Target, a SnoaL-like domain-containing protein from Actinomycetes: MTIQEARRRLEQYFAEHPPALSGQLYIGSEWWEDADDYLPYWGAREYIVDGRLEFNRMDNLAIFIDKRTGEVRREYFTPNFDKIAGMTRVDAPDA

Starting binder, a nanobody: QVQLQESGGGLVQAGGSLRLSCTYSGQISSPIDFGWFRQAPGKERETVATIVDGGTYIQYADAVKGRFTISRDNAKDTVYLEMNSLKPEDTAVYYCASIERIKKRLTVVNWGQGTQVTVSS

Computed backbone of the complex, before any changes:
Amino acid sequence: MTIQEARRRLEQYFAEHPPALSGQLYIGSEWWEDADDYLPYWGAREYIVDGRLEFNRMDNLAIFIDKRTGEVRREYFTPNFDKIAGMTRVDAPDA
Amino acid sequence: QVQLQESGGGLVQAGGSLRLSCTYSGQISSPIDFGWFRQAPGKERETVATIVDGGTYIQYADAVKGRFTISRDNAKDTVYLEMNSLKPEDTAVYYCASIERIKKRLTVVNWGQGTQVTVSS
């Protein structure tokens, strides 16, 4: 699936499964990828855009979107640290 | 991986003071940041204080500003939370946590086991 299709899938996912946030949901344009998955950058707009650290939920799970199937997976960061560290930046602008 | 061990919790009267300690160990080959978090019964875990960017950037929850102080002693591999003017609403399990910046997100990567703080009136 394309990065734009993955962005739309994530928007639908959050509509169906509202995330835990202390602010307004924002999906950033800087994502990461490897051969199998996209890793979106998302969180409170107050953190991502305005830099207000109190709006960052440091205990949110990682979200992976399967590039082939579009499956959305929520996983802990720690078991996936090496995978995430090896991911390459990809642009996911809001259309 | 970093291991974290809290100590210093206990029972204290309102207006009292406690100092929590968090000793960290394991592989610390990159800059690593820390925070204190708490969870009262029936409530979501919340951030109390963070010390990031190698100790140069400190933030506090509004509820604890002016009463709590986070600090870090790299020579002792220890992070502290000095808690003064304690109130019954400060009663919670307090957790030390290590924080890393992962793909532009500050993320807890390890949690301690927690230490109980009980403030009686």

The target site includes an aromatic patch (Trp32, Tyr41) beside acidic Glu30, plus nonpolar surfaces at Leu53 and Met58 and at Phe77, Phe81 and Ile84. The binder meets it mainly through its CDR3 loop, which includes positions 99 to 109 (numbered sequentially, not by an antibody scheme). Nothing is measured in a lab: structures and outcomes alike are computed.

## Trial 1

With budget only for improved binding, does T50I+T107L+V109Y qualify?

It doesn't; predicted binding is about flat, and the start remains the running best. The pose shifts, and binder Ile50 meets target Leu53 instead of Met58. Leu107 stays against target Phe77, while Tyr109 trades a backbone hydrogen bond to target Thr78 for packing there and on Phe81.

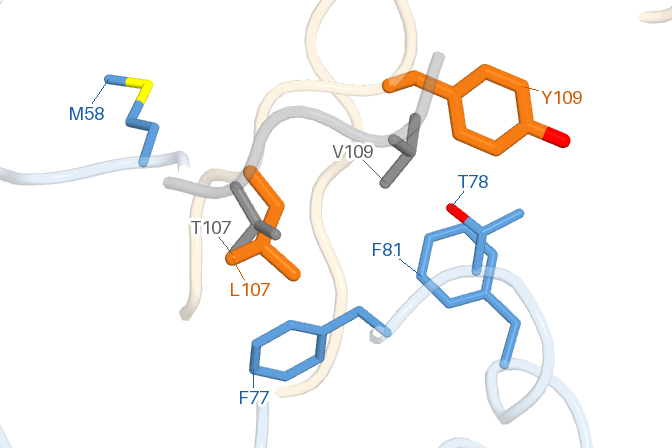
T107L+V109Y near target Phe77, Thr78 and Phe81, with old side chains gray, new ones orange and target residues blue. In every panel, a dashed line is a polar contact in that particular model; a bond that most other predictions lack is treated as absent in the text.

## Trial 2

What would you expect from K104R+R105K?

Expect much weaker binding. Originally, Lys104 forms a salt bridge with target Glu30 and lies against Trp32 and Tyr41, while Arg105 hydrogen-bonds to the target's Trp42 backbone. The variant cannot be placed reliably. Both charges are preserved, so side-chain shape probably matters.

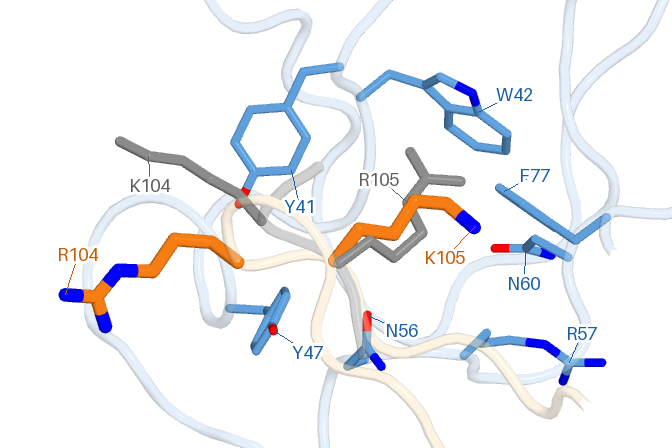
K104R+R105K overlaid on the earlier pose, near target Tyr41 and Trp42.

## Trial 3

Would Q59V+K103V help or hurt the interaction?

Hurt, by prediction. Binder Gln59 touches target Leu53, and Lys103 reaches past target Trp32 to hydrogen-bond with the Ile84 and Met87 backbone. Valine's side chain cannot make such bonds, a possible cause, though the new pose is uncertain.

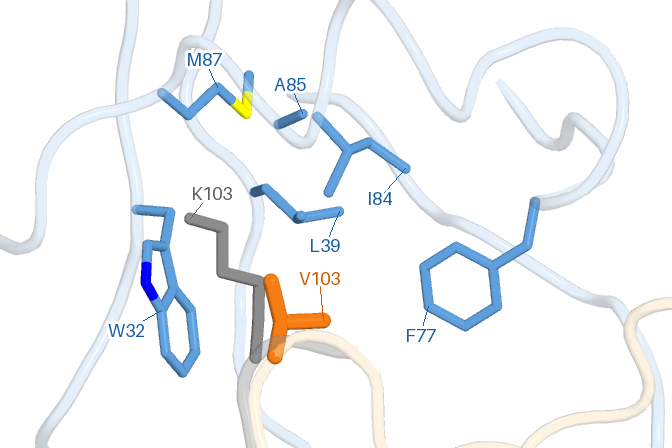
K103V near target Trp32, Ile84 and Met87.

## Trial 4

Could K103I+V109A give the binder a tighter hold?

No, the modelled hold is looser. No dependable pose emerges. Alanine could in principle keep Val109's backbone bond to target Thr78, so suspicion falls on losing Lys103's amine.

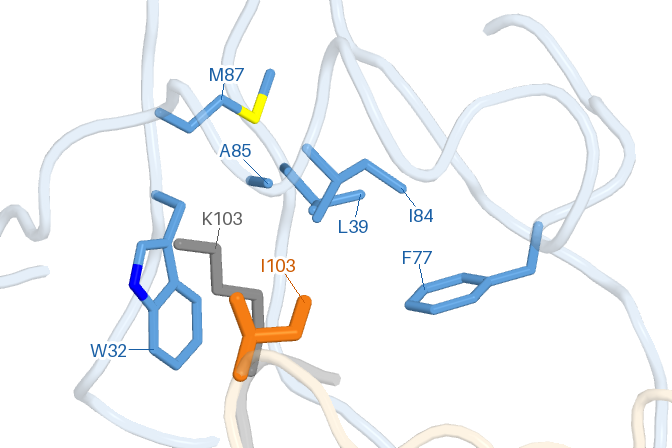
K103I near target Trp32, Ile84 and Met87.

## Trial 5

How does I102W+L106I change binding?

It erodes predicted binding. Ile102 rests on target Phe77 and Phe81, and Leu106 on target Leu53 and Met58. A bulky ring or altered branching may fit poorly, but the variant's placement is too uncertain to tell.

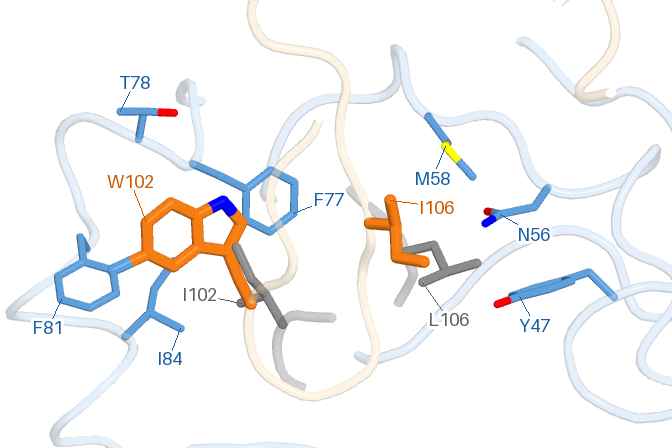
I102W+L106I near target Met58, Phe77 and Phe81.

## Trial 6

Does R101K+K104I+V108L qualify as an improvement?

It doesn't; predicted binding falls sharply. Arg101 only grazes target Tyr47, while Val108 pairs backbones with target Met58. Isoleucine cannot replace Lys104's salt bridge to target Glu30, a plausible cost, although there is no trustworthy pose to check.

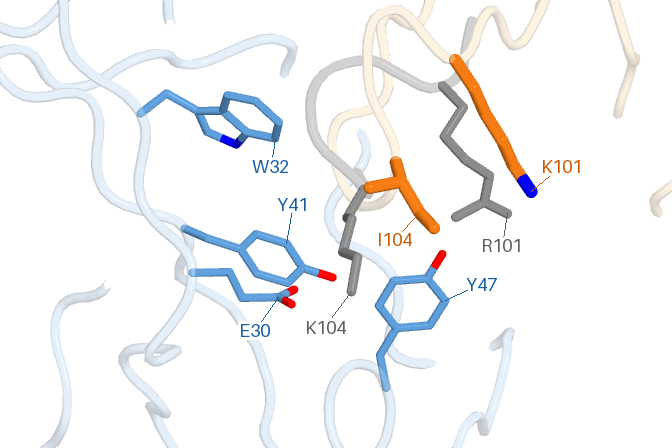
R101K+K104I near target Glu30, Trp32, Tyr41 and Tyr47.

## Trial 7

What would you expect if D33N+L106R+T107V were applied?

Expect much stronger binding; this becomes the running best. Val107 swaps threonine's hydroxyl for a methyl and touches target Phe81 as well as Phe77, plausibly suiting those nonpolar rings. Arg106 keeps target Met58 but loses Leu53 and a backbone bond to Asn56, both residues that binder Thr47 now contacts. Binder position 33 has no steady contact before or after. No single edit can claim the gain.

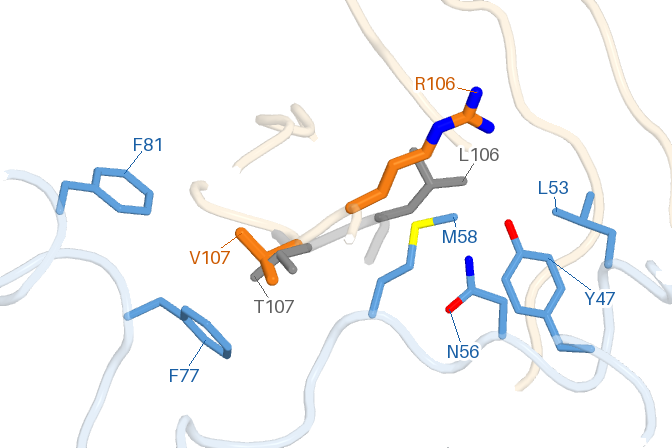
L106R+T107V near target Leu53, Met58, Phe77 and Phe81.

## Trial 8

Would V52L+K104R+V108I help or hurt?

It is predicted to hurt. Arg104 keeps the salt bridge to target Glu30 but approaches target Arg89, where like charges may repel. Ile108 adds packing on target Met58, and binder position 52 remains without steady contact. Elsewhere, Ile102 loses target Phe77 and Val107 loses target Phe81.

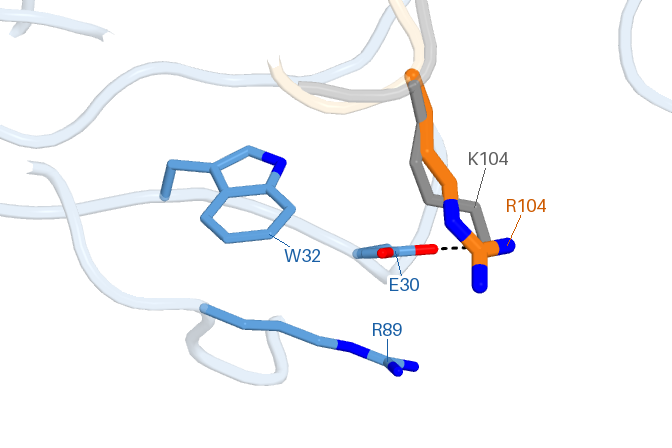
K104R near target Glu30, Trp32 and Arg89.

## Trial 9

Could R105H+V107P tighten the hold?

No, the predicted hold is far looser. In the running best, Arg105 bonds to the target's Pro40 backbone and lies against Tyr41 and Phe77. Histidine has less reach, and proline may distort the loop at 107, though no reliable pose confirms either idea.

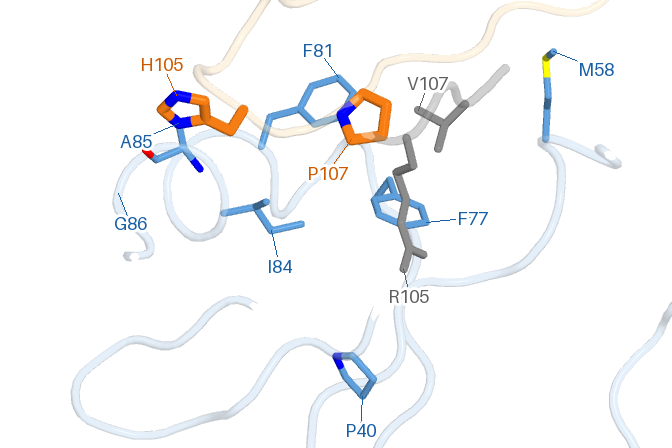
R105H+V107P overlaid on the earlier pose, near target Pro40, Phe77 and Phe81.

## Trial 10

How does R105M+V108I change binding?

It boosts predicted binding, and both edits join the running best. Met105 gives up the bond to target Pro40 but adds Trp32 to its Tyr41 and Phe77 contacts; a flexible nonpolar chain plausibly suits these rings. Ile108 keeps the backbone bond to target Met58 and adds packing there. Either edit, or both, may be responsible.

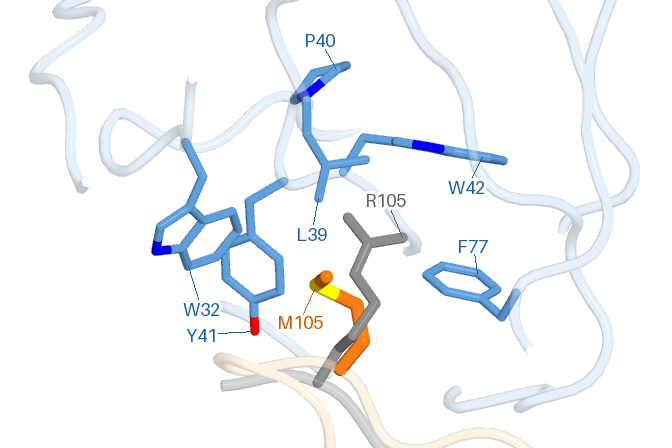
R105M near target Trp32, Tyr41 and Phe77.

## Trial 11

If only improved binders make the budget, does K103Y+K104G qualify?

It doesn't; computed binding drops steeply. The edits remove the lysine that bonds to the target's Ala85 and Met87 backbone and the one that pairs with target Glu30. Both losses could matter, but the new contacts cannot be established.

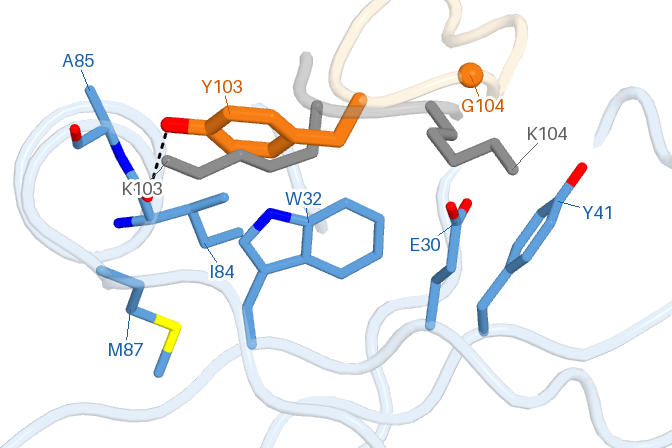
K103Y+K104G near target Glu30, Trp32, Ala85 and Met87.

## Trial 12

What would you expect from I102S+K104T?

Expect far weaker binding. Ile102 covers target Phe77, Phe81, Ile84 and Ala85, a surface that small, polar serine probably fills poorly. Threonine also lacks Lys104's charge. The variant's pose is unresolved.

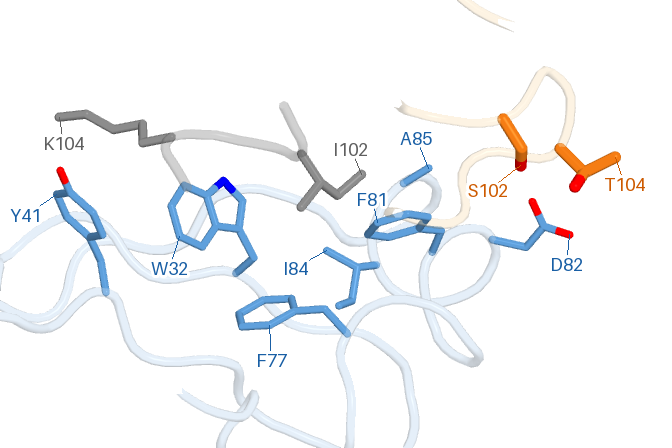
I102S+K104T overlaid on the earlier pose, near target Trp32, Tyr41 and Phe81.

## Trial 13

Would K103A+I108F help or hurt?

Hurt, and badly, in the prediction. Ala103 retains only target Trp32, losing lysine's contacts with Ile84, Ala85 and Met87. Phe108 still touches target Met58 but loses the backbone pairing. Missing hydrogen bonds at both positions may explain the drop.

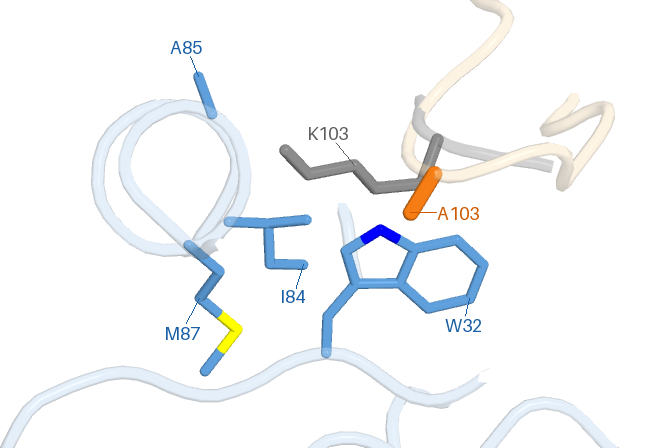
K103A near target Trp32, Ile84, Ala85 and Met87.

## Trial 14

Could I99V+R106L give a tighter hold?

Yes, a tighter hold is predicted, and this becomes the running best. Both positions touch target Met58 before and after, and binder Thr50 now joins them. Less polar surroundings may suit that methionine. The return to Leu106 suggests that arginine is not essential to the gain in trial 7.

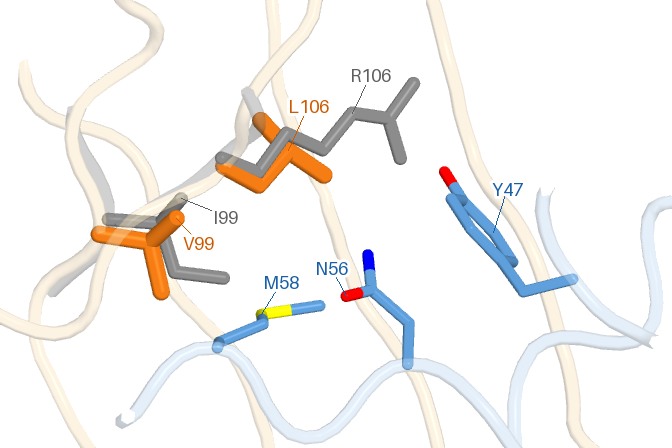
I99V+R106L near target Tyr47, Asn56 and Met58.

## Trial 15

What does I102L+K104L+L106I do to binding?

It severely erodes predicted binding. Leu104 still lies against target Trp32 and Tyr41 but cannot form the Glu30 salt bridge. Leu102 loses target Phe77, and Ile106 slips off target Met58. The salt bridge from binder Glu44 to target Arg57 also disappears, so the cost may be shared.

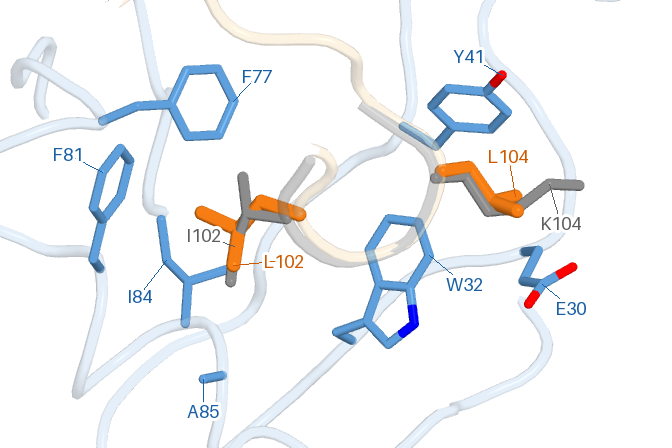
I102L+K104L near target Glu30, Trp32, Phe77 and Phe81.

## Trial 16

Does T50R+M105V qualify as an improvement?

It doesn't; predicted binding goes far down. Binder Arg50 gains a hydrogen bond to target Tyr47 but brings charge beside nonpolar Leu53 and Met58, and binder Gln59 and Ala61 lose their target contacts. Shorter Val105 no longer reaches target Trp32. Either edit could outweigh the new bond.

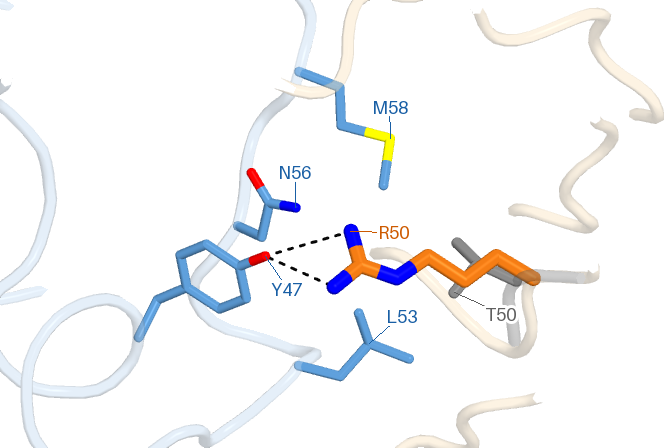
T50R near target Tyr47, Leu53 and Met58.

## Trial 17

What would you expect from V99S+M105S+L106V?

Expect much weaker binding. Val99 and Leu106 both touch target Met58, while Met105 sits among target aromatic rings. Smaller side chains, two of them polar, probably strip away this packing, though the variant has no convincing pose.

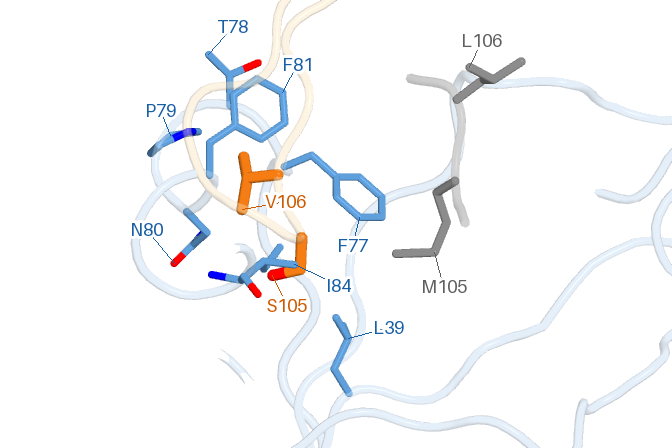
M105S+L106V overlaid on the earlier pose, near target Leu39, Phe77 and Phe81.

## What this target wants

The overall best comes from trial 14. It carries D33N+I99V+R105M+T107V+V108I and is predicted to bind far better than the start, with a confidently modelled interface.

Its sequence: QVQLQESGGGLVQAGGSLRLSCTYSGQISSPINFGWFRQAPGKERETVATIVDGGTYIQYADAVKGRFTISRDNAKDTVYLEMNSLKPEDTAVYYCASVERIKKMLVIVNWGQGTQVTVSS

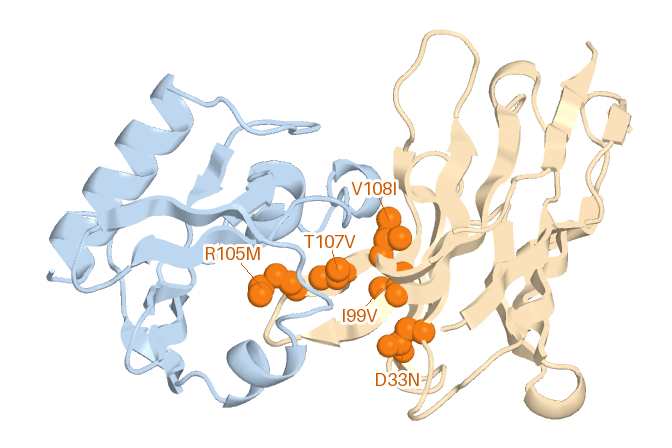
The final complex, with the target pale blue, the binder pale orange and side chains that differ from the start as orange spheres.

The predictions favor a CDR3 with two lysines set among nonpolar residues. Lys103 bonds to the target's Ala85 and Met87 backbone, and Lys104 pairs with target Glu30. Every variant replacing either fares worse, even with arginine at 104, although none tests these edits alone.

Around them, the predictions favor Ile102 on target Phe77 and Phe81, Val107 on target Phe77, and flexible Met105 among target Trp32, Tyr41 and Phe77. Aliphatic Val99, Leu106 and Ile108 gather around target Met58, with a backbone bond from position 108. Binder Glu44 and Arg45 add salt bridges to target Arg57 and Asp59.

Judging from combined edits, the changes to avoid are serine at the nonpolar contacts, large rings at binder positions 102 or 108, proline at 107, isoleucine or valine at 106, short side chains at 105 and arginine at 50.